# Shaping a minibinder against MarR

A histidine sits on a helix of our target, one turn from a tryptophan, offering both a ring to pack against and a partner for hydrogen bonds. The target is the multiple antibiotic resistance protein MarR from Rhodobacterales, and our binder has 79 residues. Every structure and every effect on binding here is computed rather than measured.

Here is the target: MTQHAHFHALLHSADLLEKRLTERLAPLGVRPRQARILVAIDVIGPTSQTILASEFDITKGSMSTMIDRLLSLDLVAREKSKTDMRGDIVSLTTKGTALIADIHDAWSDMDVIMEEALGVDKKQKLCTLARELVMALGGKIPGKR

And here is the starting binder: EEIPPFLSEAELREAIARGDDERVARELRRMRAFFRELFERGLPNSTEAVRRLRRTWSRITYFWFFLDNSPAAEAFFAQ

The predicted pose of the binder on its target:
């Protein structure tokens, strides 16, 4: 009984956190995955959809769909290159750039929620173990990353 | 308004770029200790100064851990 509750409690806590993050990002007009893509472009700079798909470990088609949504929101711009076989270059618009600080504020508010629920030390330990689990389950592939 | 001085985001990014991992880790530990003190003493943790510091923390840790992938970042976040 209690062993099964441990695993499901972890999944349930992740669902609860994502629900709150979605609500916190809603005034910005973006969803959690969109926010992650925008911040990635901010850090990497103008980059191809192929590179973004690889960084998020998703198909090129899935990334293209997400970029189309961000284009429709005027948060990114896409330029076709007639000479670059890697495909279109994606960059932040002025509107997209203006959201970056607000996205980090939203992410910081999630940290505060966890600290208030658990205390700073338990929150830190939980995040450390979660990072270890992500690395173990995602692993490094030979040759790249 | 009334918080200890910390390195700016720009200074931390420069330190990461030059490989000064000890300085980055030391500064992030200082930030974490400050957040702990706020919580333990029940001090206000939503002032503009604190929110700005948390923004710096979020930007730097995202860059250092998820995009730079340095062994030093891994060691820091394993603590």

That histidine is H104. The binder's third helix lies across it, reaching the target's hydrophobic V39, V43 and W107 and its acidic D42, D105 and E115. We compare each design with the parent, meaning the best design so far.

## 1. R59N

We begin with R59N, which is predicted to diminish binding. In the parent, this third-helix arginine forms a salt bridge with target D42 and rests against H104. The asparagine design cannot be placed reliably on the target, so the cause stays uncertain. We keep arginine.

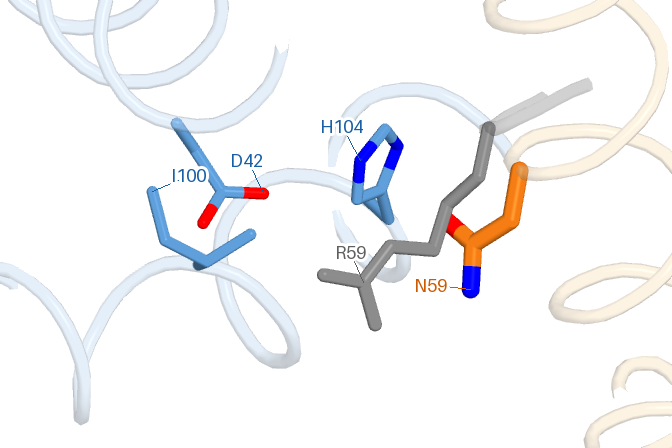
R59N beside target D42, I100 and H104, with the old side chain gray, the new one orange and target residues blue. The close-ups each come from a single predicted structure, whose polar contacts are dashed; the description keeps to bonds found in a majority of the models.

## 2. F66M

With F66M, further along that helix, predicted affinity is higher. Phenylalanine has no stable partner, while methionine grazes target P142 and G143. Binder F65 also gains target I141, and binder N69 and E74 reach K144. Perhaps the flexible side chain lets this target loop settle closer. We carry M66 forward.

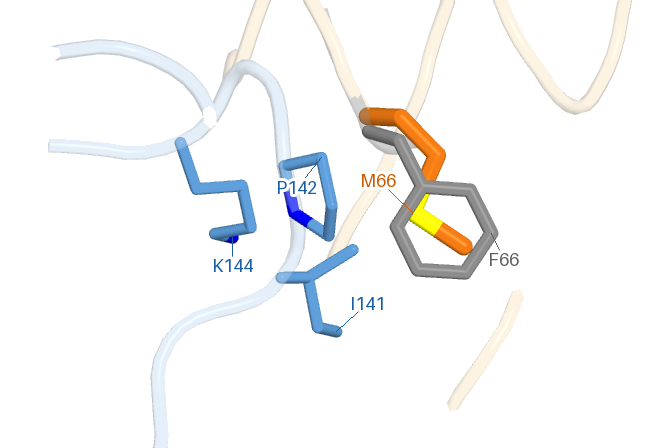
F66M near target I141, P142 and K144.

## 3. A78S

A78S, in the fourth helix, leaves predicted affinity about the same. Either side chain only brushes target T128, so the added hydroxyl appears to have little to do. Alanine stays.

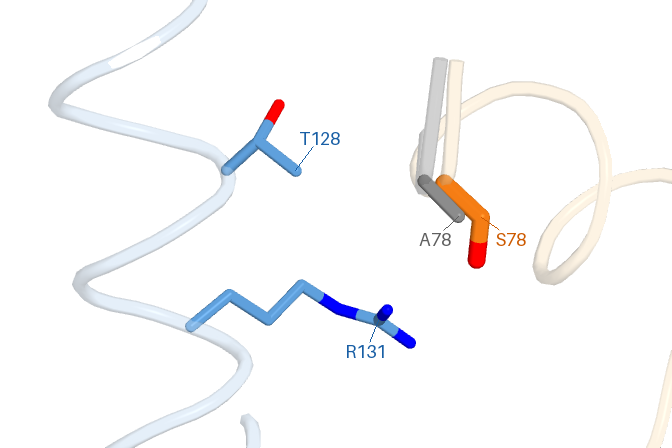
A78S with target T128 and R131.

## 4. F65E

Back on the third helix, F65E is expected to enhance affinity. Phenylalanine lies against target R131, I141 and K144. Glutamate keeps the I141 contact and forms a salt bridge with R131, suggesting that an acid better suits these positively charged neighbors. E65 joins the parent.

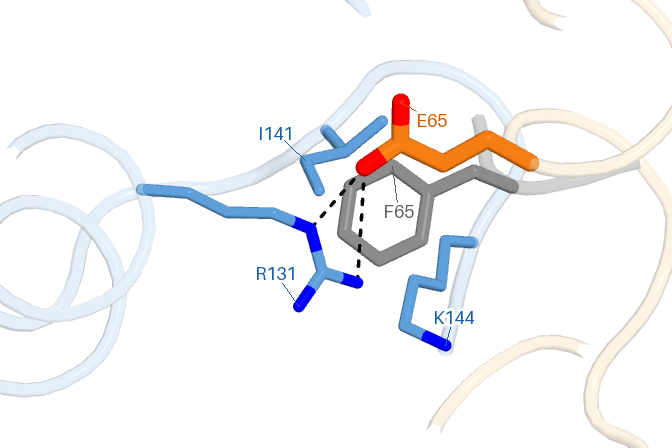
F65E among target R131, I141 and K144.

## 5. S58L

S58L is predicted to diminish binding sharply. The small serine, midway along the third helix, sits against target H104 and hydrogen-bonds to it. Leucine is bulkier and has no hydroxyl, so crowding and a lost bond are plausible causes, although we have no dependable structure to check. We retain serine.

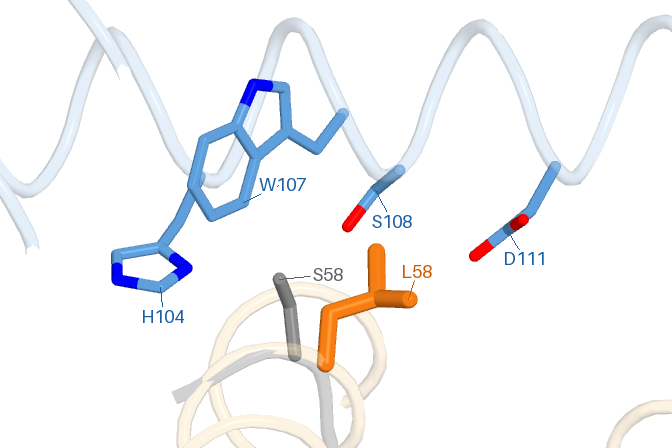
S58L laid onto the parent's pose, with target H104, W107, S108 and D111.

## 6. F63M

Next is F63M, and it is expected to help. Both of these third-helix side chains press against target V43, while binder R59 loses its salt bridge to target D42. Methionine may fit the valine more comfortably, but the contacts do not explain the gain. We adopt M63.

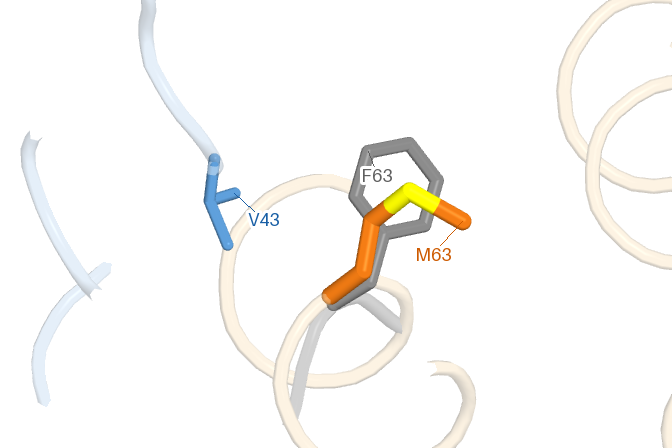
F63M beside target V43.

## 7. R59A

Predicted affinity hardly moves with R59A. Alanine still touches target H104, while binder R13 pairs with target D42 and binder N69 hydrogen-bonds to K144. The long arginine seems dispensable in this setting, but the parent stays as it is.

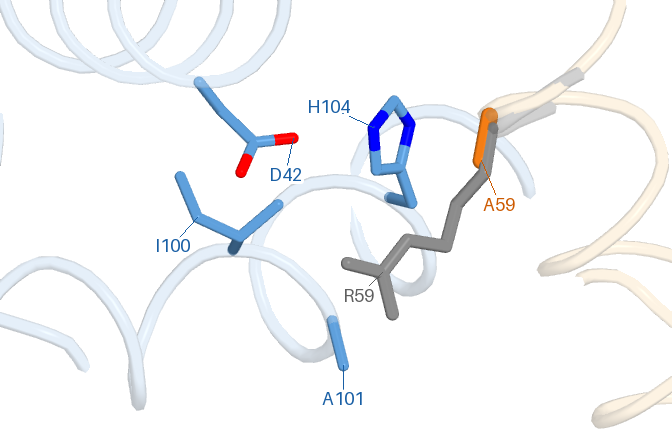
R59A with target D42, I100, A101 and H104.

## 8. E65A and M66Y

Together, E65A and M66Y are expected to reduce affinity. Alanine gives up the salt bridge to target R131 and the contact with I141. The parent's methionine now nestles among target A40, V43, I44 and P142, and tyrosine trades I44 for G143. Either change could be responsible, and we take neither.

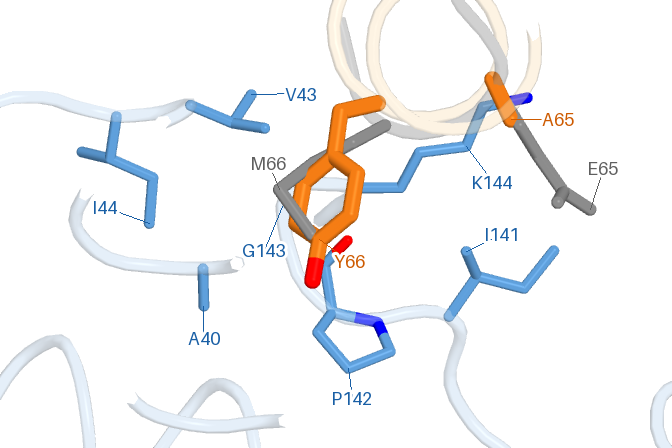
E65A and M66Y with target A40, V43, I44 and I141 through K144.

## 9. M66Y

With M66Y alone, predicted affinity is much lower. No reliable bound arrangement emerges, but a rigid ring may fit poorly where methionine bends between the target's helix and loop. The contacts do not tell us why the penalty is milder alongside E65A. Methionine remains.

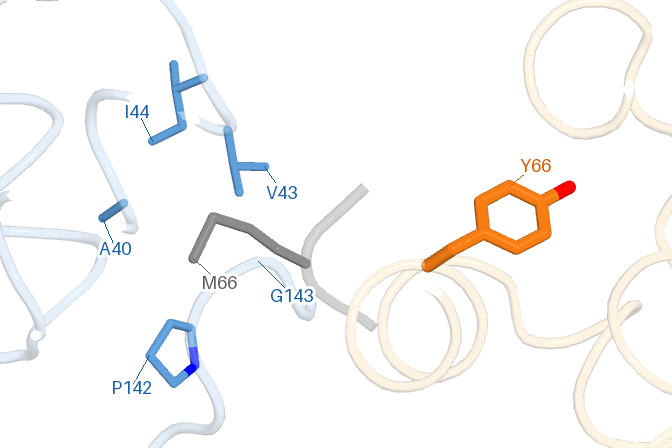
M66Y laid onto the parent's pose, with target A40, V43, I44, P142 and G143.

## 10. E65Q and Q79I

Combining E65Q with Q79I is expected to hurt. Glutamine at 65 still touches target I141, but a hydrogen bond replaces the salt bridge to R131. At the binder's tail, isoleucine preserves the backbone hydrogen bonds to target Q124 and T128. The lost charge is the likelier cause, though it is not isolated. We drop both.

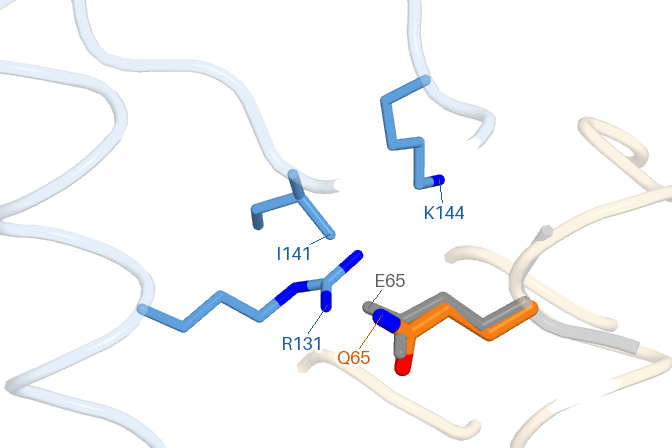
E65Q near target R131, I141 and K144.

## 11. R54S and A78I

R54S with A78I is expected to reduce affinity greatly. The third-helix arginine pairs with target E115, lies on V112 and makes a backbone hydrogen bond to S108, whereas serine merely skims S108. Isoleucine loses alanine's light touch on target T128, and the whole binder shifts. R54 may be an anchor, but we cannot separate the changes, and neither is kept.

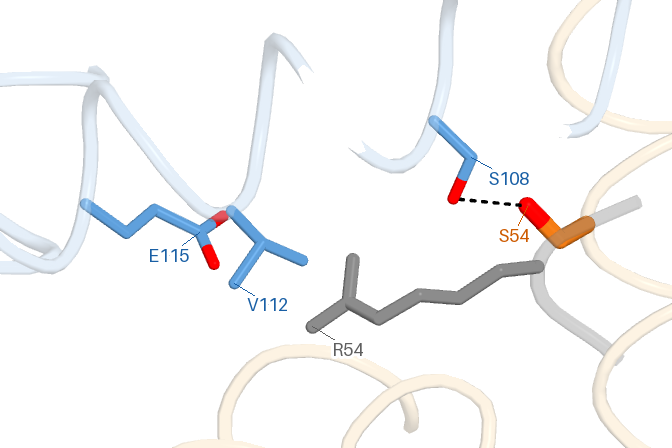
R54S with target S108, V112 and E115.

## 12. R55K and L67F

For R55K plus L67F, both in the third helix, predicted affinity is far lower. In the parent, arginine touches target A101 and forms a salt bridge with D105, while leucine meets target V43. The changes preserve charge and hydrophobicity, so shape may matter, but without a trustworthy structure we cannot say where. The parent stands.

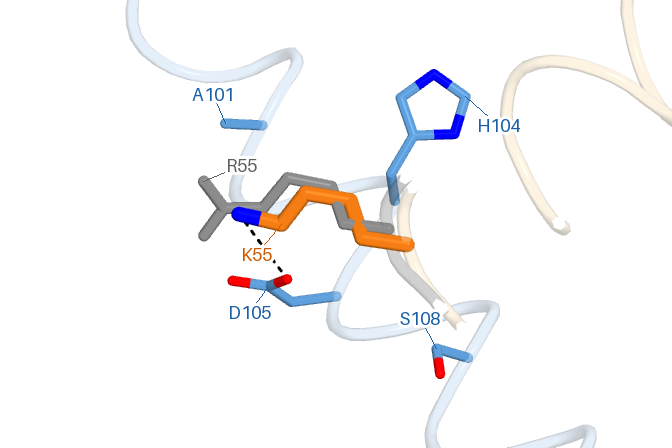
R55K beside target A101, H104, D105 and S108.

## 13. M63R and D68S

M63R and D68S together are predicted to boost binding. Arginine maintains the packing against target V43, presumably through its hydrocarbon stem. Serine, in the loop after the third helix, keeps the backbone hydrogen bond to target K144. Binder R51 also no longer sits close to target R24, which may ease repulsion. We carry both forward without crediting either alone.

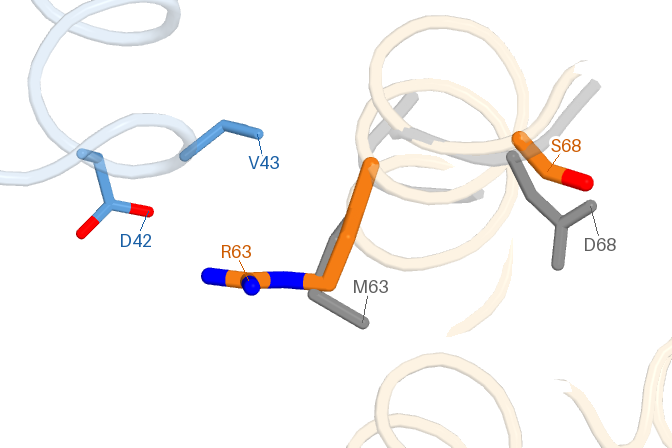
M63R and D68S, with target D42 and V43.

## 14. R59Y

R59Y makes little difference to predicted binding. Tyrosine leans on target H104 as arginine does and adds a backbone hydrogen bond, but binder R51 again approaches the like-charged target R24. These effects may cancel, and we leave the parent alone.

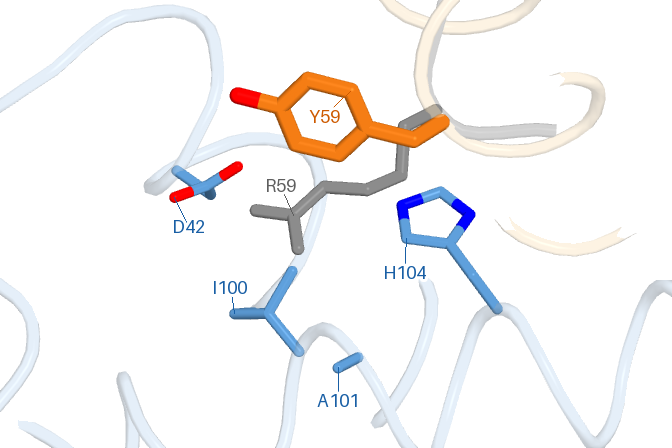
R59Y near target D42, I100, A101 and H104.

## 15. R59A and Q79E

Pairing R59A with Q79E is expected to enhance affinity. Alanine stays against target H104 and gains a backbone hydrogen bond to it, while binder R13 and R63 both form salt bridges with target D42. At the tail, backbone hydrogen bonding extends from target T128 to include Q124. R59A alone is neutral in an earlier parent, so the gain may come from Q79E or from the new surroundings. Both enter the parent.

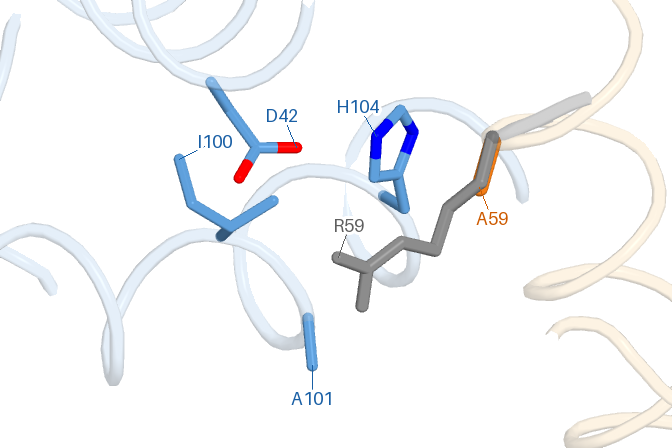
R59A beside target D42, I100, A101 and H104.

## 16. N45R

With N45R, predicted affinity is essentially unchanged. This loop asparagine grazes target V112, whereas arginine forms a salt bridge with E116. An ion pair from a flexible loop may barely repay the cost of shedding water and holding still. We keep asparagine.

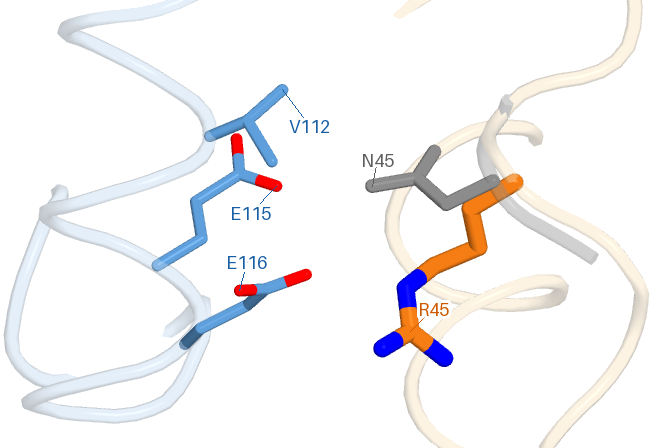
N45R with target V112, E115 and E116.

## 17. R32N and S68E

R32N combined with S68E is predicted to diminish binding. In the second helix, asparagine loses arginine's faint contact with target Q124, which binder R36 now hydrogen-bonds instead. Glutamate at 68 loses the backbone hydrogen bond to target K144. That may be the costlier loss, but the pair leaves it unproven. Neither goes forward.

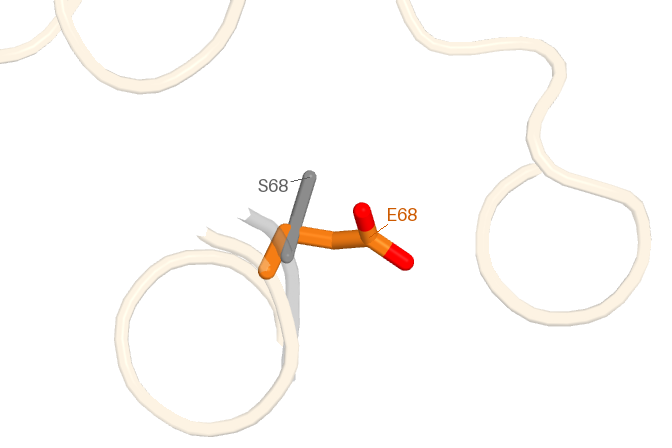
S68E, with no target residue close enough to be drawn.

## 18. R55L and M66Q

R55L with M66Q is expected to hurt considerably. Leucine cannot form the salt bridge to target D105, although binder R51 picks that partner up. Polar glutamine lets go of target A40 and I44, and binder Y62 loses target V39 and V43. Disturbed charge pairing and hydrophobic packing may both contribute. We stay with the parent.

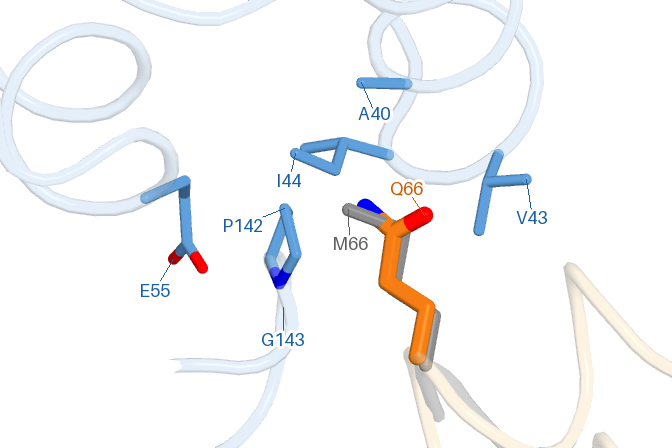
M66Q with target A40, V43, I44, E55, P142 and G143.

## What this target wants

Design 15 is the best overall, with predicted affinity far higher than at the start. It carries R59A, F63R, F65E, F66M, D68S and Q79E.

Here is its sequence: EEIPPFLSEAELREAIARGDDERVARELRRMRAFFRELFERGLPNSTEAVRRLRRTWSAITYRWEMLSNSPAAEAFFAE

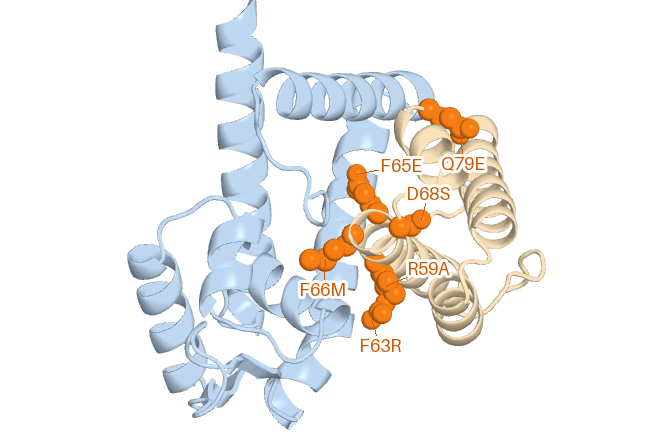
The final complex, with the target pale blue, the binder pale orange and side chains that differ from the start as orange spheres.

The predictions favor an interface carried by the binder's third helix. At its center, a small serine at 58 hydrogen-bonds to target H104. Flexible, hydrophobic methionine at 66 fits between target A40, V43, I44 and the P142 loop. Binder Y62, never varied here, covers target V39, V43 and W107, and binder L67 adds packing on target V43.

Around that core, they favor complementary charges: arginines at 54, 55 and 63 facing target E115, D105 and D42, and glutamate at 65 facing R131. Binder S68 and E79 add backbone hydrogen bonds at the edges. Position 59 accepts arginine, alanine or tyrosine, although asparagine fares worse in the starting design.

The predictions argue most directly against leucine at 58 and tyrosine at 66. Paired changes also caution against replacing the binder's R54, R55 or L67, or neutralizing E65. An extra salt bridge, as at binder position 45, does not by itself ensure higher predicted affinity.